# Mutating a minibinder against a DUF1330 protein

Target, a DUF1330 domain-containing protein from a Rhodospirillaceae bacterium: MACGYYVVELDVKHPEMMPRYRELIGPTLATFEGDVLAASENITHLEGEPAPLSRAVIIRFPSAEQAVAWFRSDDYAEALSIRDKACISRSYVVEGM

Starting minibinder, 89 residues: NELSEEEKEERFREMLERVRGMFERYKEAIEKAKKKGSPSVRFYLRNLLAILEYYHEELLEEFGEDNPERKEEIEELAERLMERYKKLQ

Predicted starting complex, target first:
């Protein structure tokens, strides 16, 4: 059974908005069985342009379908709206093996 | 445009209840993550700590500077939630 991985890179432009985002995202991940595997600003750029944004998060879900469902869920919608205002972001879902 | 003392008290009580409710939702997430051995426990603990520190500062700034009774309530809640946080670790 293949997991799904949500991968996001972000730059925080409005840090004052992040406490509310943190408050909202936690329960949504628990509901959708997301496991945060990495959440760090400690990134080593090896190759390719553009360089990574300053922070990266990797979340494993039971499937790629579940990862997308979480991202598009009503549960996550308010948190996503805040993140879109507070951050520049680049994200995608990758199916595991 | 200044809030009455009654309106300010209502906002204060609403904020305290929001902080308590947030703590309970995070506690539930942490306990679920621990039960299944999820690596997310560390992420939740880091976020919860950051949220607790943020609300402690925000409540003091908005409600504590000119009201010693509210300041005392804020400090007591902050201490109680931090004690509970430490037990979750």
């Amino acid at each position: 059974m293949a997991c799904g991985y949500y991968v996001v890179e972000l730059d925080v432009k409005h840090p004052e908005m992040m406490p509310r985002y943190r408050e909202l995202i936690g329960p949504t991940l628990a509901t959708f069985e997301g496991d945060v595997l990495a959440a760090s600003e400690n990134i080593t750029h090896l190759e390719g342009e553009p360089a990574p944004l300053s922070r990266a998060v990797i979340i494993r879900f039971p499937s790629a379908e579940q990862a997308v469902a979480w991202f598009r869920s009503d549960d996550y919608a308010e948190a996503l709206s805040i993140r879109d205002k507070a951050c520049i972001s680049r994200s995608y879902v990758v199916e595991g093996m | 445009n200044e809030l009455s003392e009654e309106e300010k008290e209502e906002r204060f009580r609403e904020m305290l209840e929001r902080v308590r409710g947030m703590f309970e939702r995070y506690k539930e997430a942490i306990e679920k993550a621990k039960k299944k051995g999820s690596p997310s426990v560390r992420f939740y603990l880091r976020n919860l700590l950051a949220i607790l520190e943020y609300y402690h500062e925000e409540l003091l700034e908005e409600f504590g500077e000119d009201n010693p009774e509210r300041k005392e309530e804020i400090e007591e809640l902050a201490e109680r939630l931090m004690e509970r946080y430490k037990k979750l670790q």

The site combines a helical stretch of the target, Pro19 to Ala30, with strand residues including Asp35, Val36 and Ala39. The binder faces it with helices 1 and 2 and their connecting loop. Every structure and outcome here is computed, and none rests on a binding measurement. Each design is made from, and compared with, the best so far, called the parent sequence. Mutated residues always belong to the binder.

## Phe43Leu/Ile51Leu

In helix 2, Phe43 rests against target Leu29, Val36 and Ala39, and Ile51 against target Arg22 and Glu23. Can leucine replace both?

The calculation disfavors the pair. Leu43 retains only target Val36, while Leu51 trades target Arg22 for Pro19. Leucine may be too small for the ring's hydrophobic patch.

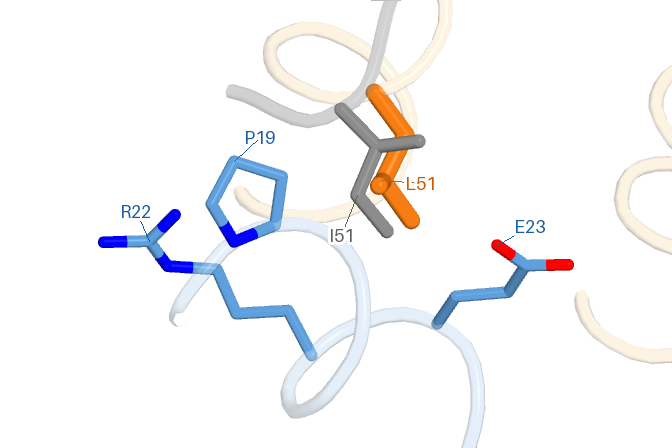
Ile51Leu (old side chain gray, new orange) beside target Pro19, Arg22 and Glu23 (blue). Each close-up shows one of several predicted models, with close polar atoms joined by dashes; some don't hold up in repeat predictions, and the text doesn't count them.

## Arg18Val/Pro39Val/Phe43Gln/Tyr44Phe

Arg18 grazes target Glu23, Pro39 meets target Asp35, Phe43 covers the hydrophobic patch, and Tyr44 hydrogen-bonds to target Ala30's backbone. What if all four change?

This design is strongly disfavored, with no reliable binding arrangement. Polar glutamine on a nonpolar patch is one possible cause.

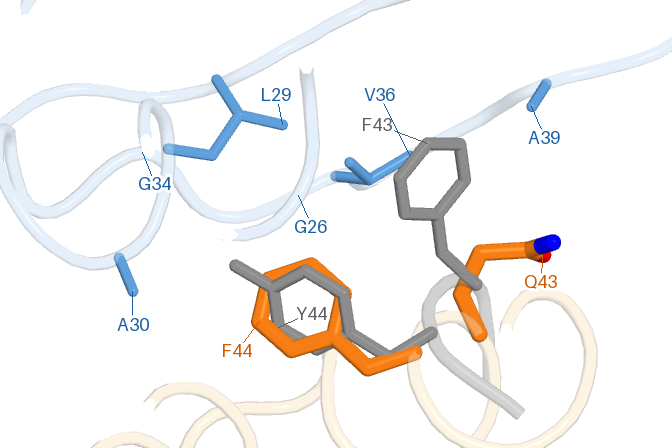
Tyr44Phe and Phe43Gln near target Leu29, Ala30 and Val36.

## Met22Ala/Arg80Lys

Met22 in helix 1 touches target Glu23, while Arg80 in helix 3 has no lasting partner. How do alanine and lysine fare?

The calculation favors them, and they enter the parent sequence. Ala22 still touches target Glu23, binder Arg18 joins it, and binder Tyr26 gains a hydrogen bond to target Gly26's backbone. The smaller alanine probably lets helix 1 settle closer, though it is not tested alone.

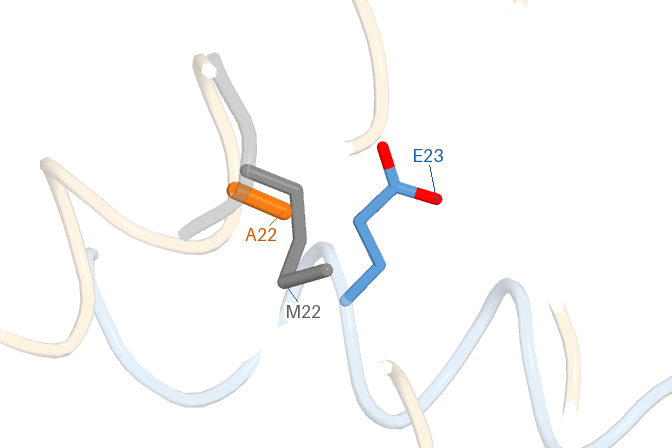
Met22Ala beside target Glu23.

## Tyr26Asp/Pro39Arg/Ala50Trp

Tyr26 hydrogen-bonds to the target backbone at Arg22 and Gly26, Pro39 meets target Asp35, and Ala50 skims target Arg22. Is there room for two charges and a tryptophan?

The combination is heavily disfavored and cannot be placed with confidence. Losing the tyrosine's ring and reach may contribute.

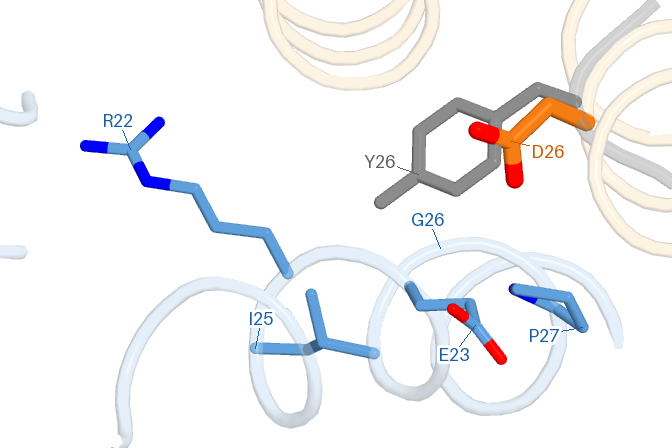
Tyr26Asp near target Arg22, Glu23 and Gly26.

## Arg18Ile/Ala29Leu/Asn47Asp/Ala50Met

Arg18 touches target Glu23 and Asn47 target Arg22, while Ala29 and Ala50 scarcely reach the target. Do three hydrophobic side chains and an acid help?

The calculation strongly disfavors them and finds no dependable complex. Aspartate could in principle pair with target Arg22, and the contacts leave the cause unexplained.

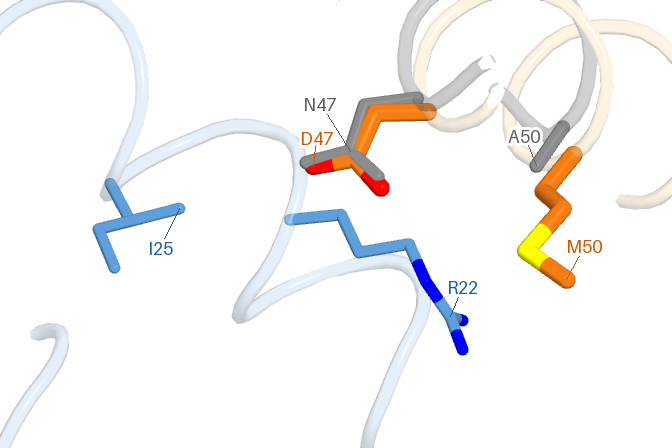
Asn47Asp and Ala50Met near target Arg22 and Ile25.

## Ser40Tyr/Asn47Gln/Tyr54Phe

Along helix 2, Ser40 hydrogen-bonds to target Val36's backbone, Asn47 meets target Arg22, and Tyr54 leans on target Pro19. What does replacing them do?

The result is strongly disfavored, its placement uncertain. Tyrosine may be too bulky where serine sits against the target strand.

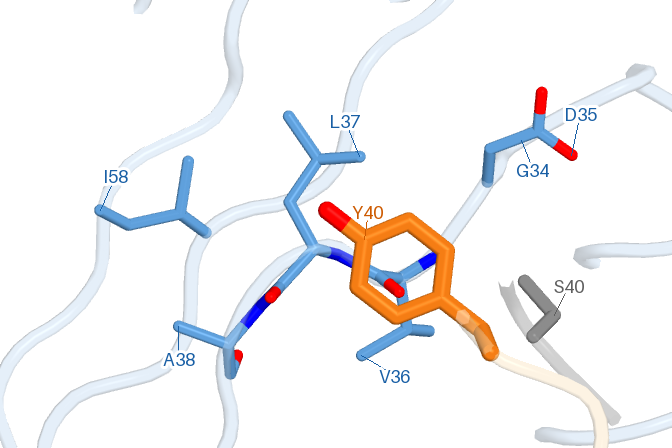
Ser40Tyr, overlaid on the parent's pose, near target Asp35, Val36 and Leu37.

## Tyr26Phe/Ile51Leu/Tyr54Trp

Tyr26 bonds to the target helix's backbone, Ile51 contacts target Arg22 and Glu23, and Tyr54 target Pro19. Are similar side chains interchangeable here?

The swaps are disfavored. Leu51 and Trp54 both reach target Pro19, but Phe26 keeps only a contact with target Arg22. Its missing hydroxyl plausibly outweighs gains elsewhere, including a salt bridge from binder Arg18 to target Glu23.

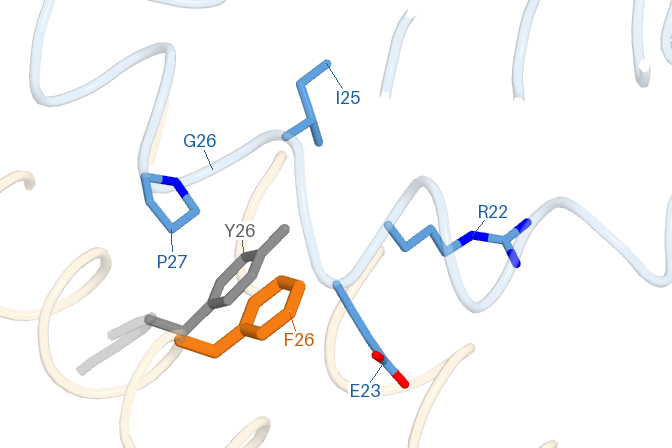
Tyr26Phe near target Arg22, Glu23 and Gly26.

## Ala29Lys/Tyr55Arg

Ala29 brushes target Ala30, and Tyr55 lies against target Glu23 and hydrogen-bonds to it. Would positive charges suit these positions?

They are strongly disfavored, and no convincing arrangement emerges. Although arginine complements glutamate's charge, it may not reproduce the ring's fit; the lysine could also be responsible.

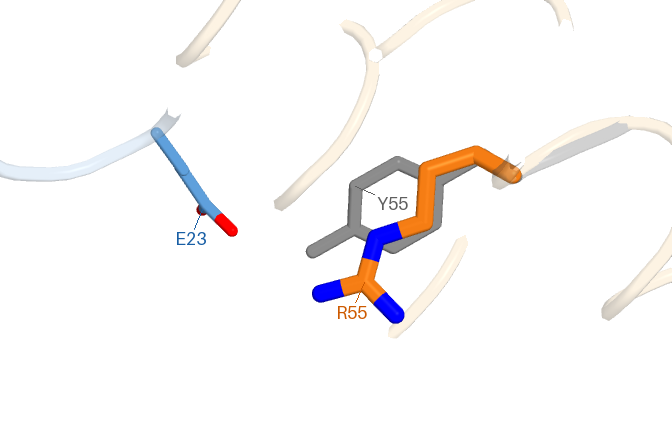
Tyr55Arg, overlaid on the parent's pose, beside target Glu23.

## Arg25Lys/Tyr26Leu/Phe43Leu

Arg25 touches target Pro27, Tyr26 lies along the target helix, and Phe43 covers the hydrophobic patch. Can lysine and two leucines stand in?

The calculation disfavors this by a wide margin, leaving the binder's position unresolved. Removing both rings probably undermines two parts of the interface together.

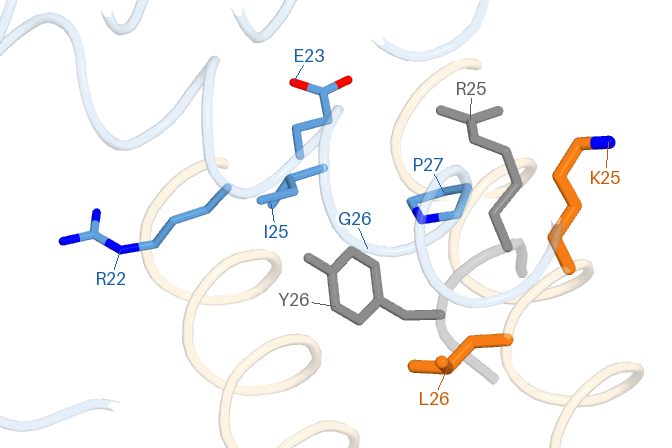
Tyr26Leu and Arg25Lys, overlaid on the parent's pose, near target Glu23, Gly26 and Pro27.

## Tyr26Leu/Ala29Ile

Tyr26 spans target Arg22 to Pro27, while Ala29, a turn away, hardly reaches target Ala30. What if the first shrinks and the second grows?

The exchange is disfavored. Ile29 gains target Gly26 and Pro27, but Leu26 loses the backbone hydrogen bonds and only grazes the helix. The added packing apparently cannot compensate.

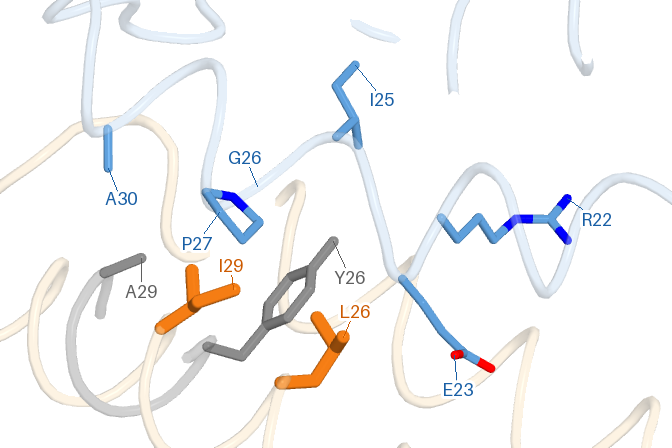
Tyr26Leu and Ala29Ile near target Arg22, Gly26 and Pro27.

## Ala22Asp/Lys71Tyr

Ala22 sits against target Glu23, and Lys71 in helix 3 makes no steady contact. How are aspartate and tyrosine received?

The calculation strongly disfavors them. Asp22 puts a negative charge beside target Glu23, and binder Arg18 loses its contact there. Repulsion is the likeliest explanation.

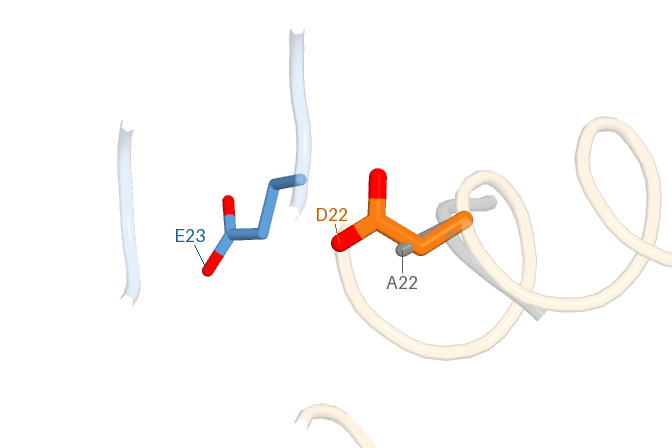
Ala22Asp beside target Glu23.

## Ala22His/Arg25Ser/Ile51His

Ala22 and Ile51 both contact target Glu23, and Arg25 touches target Pro27. Will two histidines and a serine fit?

This design is heavily disfavored and lacks a trustworthy pose. The histidines may crowd the space around target Glu23.

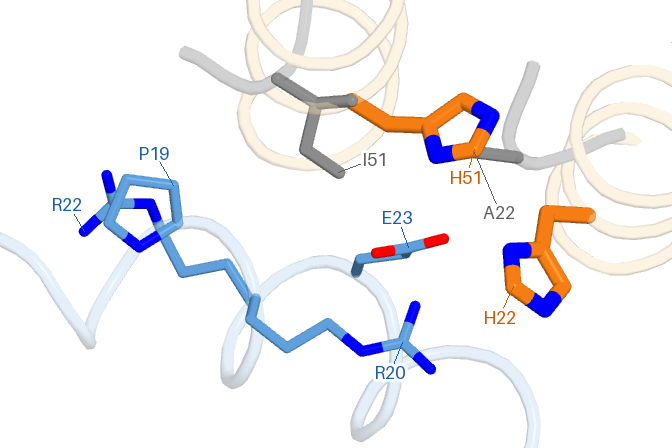
Ile51His and Ala22His near target Pro19, Arg22 and Glu23.

## Ala29Leu/Arg46Glu/Asn47Gln/Ala50Gln

Ala29, Arg46 and Ala50 only skim target Ala30, Ala39 and Arg22, respectively, while Asn47 rests on that arginine. What comes of changing all four?

The set is favored and becomes the parent sequence. Binder Leu29 covers target Gly26 and Pro27, both glutamines lie against target Arg22, and Glu46 has no steady partner. Longer side chains seem to fill spare space, offsetting losses such as binder Tyr44's hydrogen bond. No single mutation can take the credit, and Ala29Leu and Asn47Gln each appeared earlier in disfavored designs.

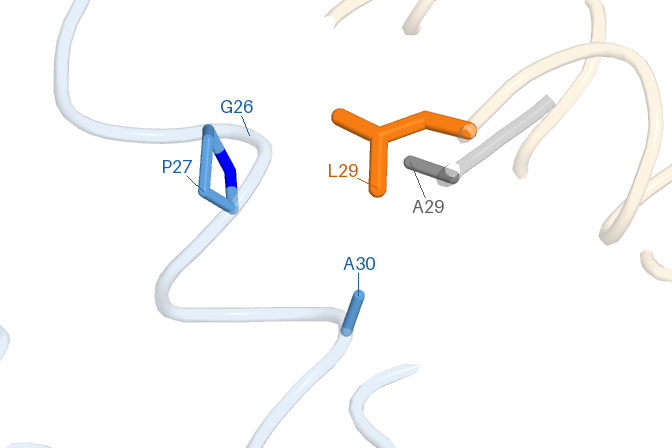
Ala29Leu near target Gly26, Pro27 and Ala30.

## Ala22Gln/Arg25Phe/Ser38Leu/Glu46Tyr

Ser38 in the loop hydrogen-bonds to target Asp35, Ala22 and Arg25 now just brush target Glu23, and Glu46 is unpaired. Can the interface take these bulky replacements?

The calculation strongly disfavors them, with no clear way to dock. Leucine's inability to make the serine's hydrogen bond may be part of the reason.

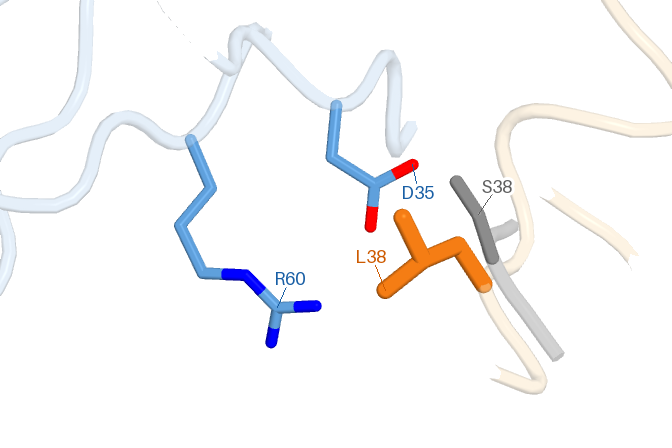
Ser38Leu near target Asp35 and Arg60.

## Ser40Thr/Ile51Met

Ser40 bonds to target Val36's backbone, and Ile51 touches target Arg22 and Glu23. What do an extra methyl and a more flexible chain bring?

The pair is disfavored. Thr40 keeps the bond, adds one to target Asp35 and packs against target Val36, while Met51 retains isoleucine's partners. Binder Pro39 loses target Asp35 and Leu37, but the contacts do not clearly explain the outcome.

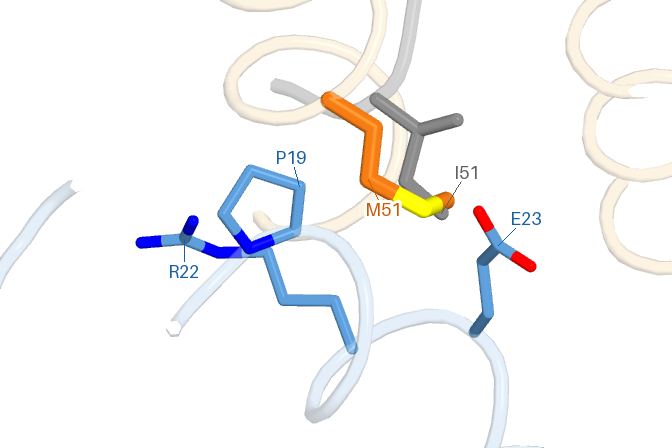
Ile51Met near target Pro19, Arg22 and Glu23.

## Lys8Arg/Glu31Leu

Neither Lys8 nor Glu31, both in helix 1, steadily touches the target. Does changing them matter?

The calculation is essentially indifferent, and the parent sequence stays. The new residues also lack stable contacts, which presumably explains why.

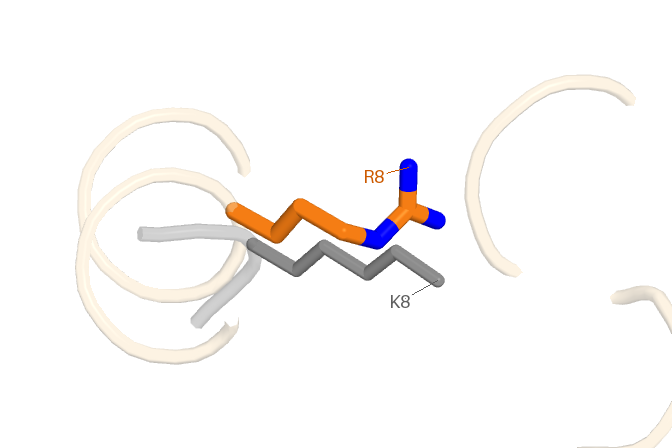
Lys8Arg, with no target residue near enough to draw.

## Ser40Thr/Ile51Met/Tyr54Gly

Ser40 bonds to target Val36, Ile51 meets target Arg22 and Glu23, and Tyr54 leans on target Pro19. What if the threonine and methionine return with a glycine?

The calculation favors the trio, making it the parent sequence. Thr40 again bonds to target Asp35 and Val36. Gly54 hardly touches target Pro19, which Met51 now reaches, and binder Arg25 forms a salt bridge with target Glu23. Since the other two mutations were disfavored as a pair, Tyr54Gly makes the difference in this setting, perhaps by clearing room for methionine.

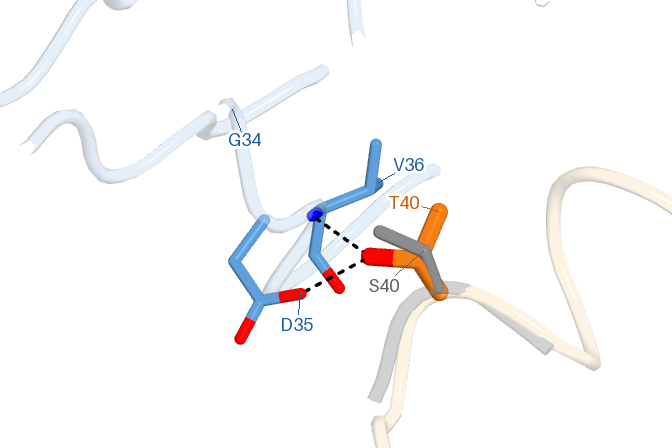
Ser40Thr near target Gly34, Asp35 and Val36.

## Arg18Gln/Tyr26Pro/Pro39Asn/Met51His

Arg18 pairs with target Glu23, Tyr26 and Met51 lie on the target helix, and Pro39 meets target Asp35. Are they replaceable?

The mutations are strongly disfavored, and no reliable complex results. Proline removes the tyrosine's hydrogen bonds and may distort helix 1, while glutamine cannot keep the salt bridge.

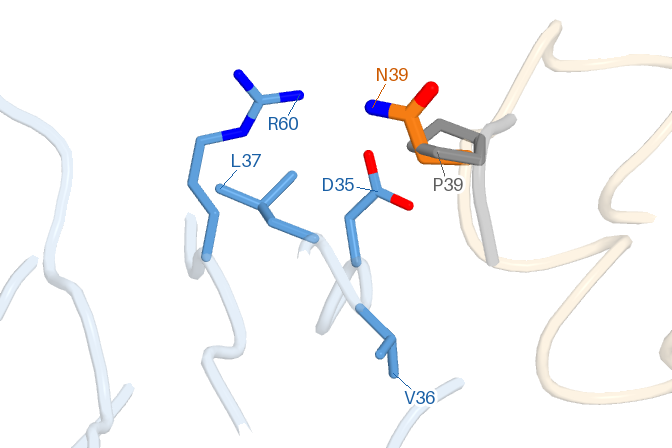
Pro39Asn near target Asp35, Val36 and Leu37.

## Tyr26Phe/Phe43Leu/Glu46Gln

Tyr26 bonds to the target backbone, Phe43 covers the hydrophobic patch, and Glu46 now pairs with target Arg55, close to target Glu41. How do three conservative mutations add up?

The calculation heavily disfavors them and cannot confidently position the binder. Losing a hydroxyl, a ring and a salt bridge together probably costs too much.

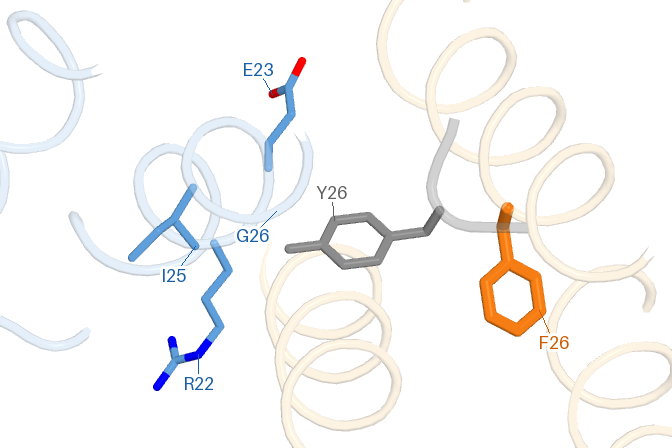
Tyr26Phe, overlaid on the parent's pose, near target Arg22, Glu23 and Gly26.

## The resulting design

The best design carries Met22Ala/Arg80Lys, Ala29Leu/Arg46Glu/Asn47Gln/Ala50Gln and Ser40Thr/Ile51Met/Tyr54Gly. It is strongly favored over the start, with a confidently predicted interface.

Final sequence: NELSEEEKEERFREMLERVRGAFERYKELIEKAKKKGSPTVRFYLEQLLQMLEGYHEELLEEFGEDNPERKEEIEELAEKLMERYKKLQ

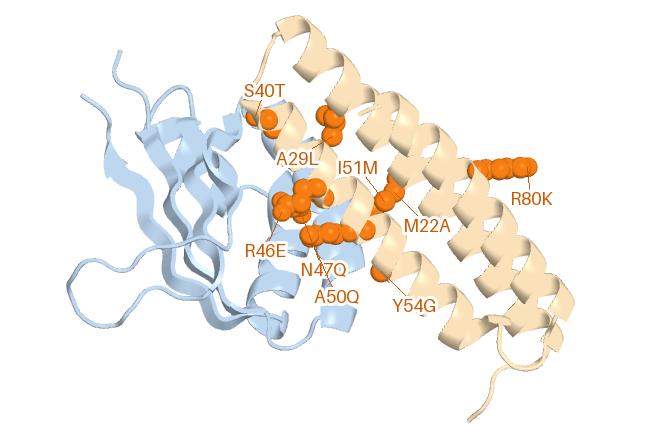
The final complex, with the target pale blue, the binder pale orange and side chains that differ from the start as orange spheres.

## What this target wants

The predictions favor two aromatic anchors on the binder: Tyr26, whose hydroxyl reaches the target backbone at Arg22 and Gly26, and Phe43, over target Leu29, Val36 and Ala39. Every design replacing either is disfavored, though always alongside other mutations.

Around target Glu23, they favor a small binder Ala22, salt bridges from Arg18 and Arg25, and a hydrogen bond from Tyr55. Binder Leu29 suits target Gly26 and Pro27, and binder Gln47 and Gln50 suit target Arg22. The small hydroxyl side chains of binder Ser38 and Thr40 engage the target strand, although Thr40 and Met51 are favored only together with Gly54.

On the binder, the predictions argue against an acid at position 22 and, less certainly, against bulk at 38 or 40, histidine at 51 and replacing Pro39.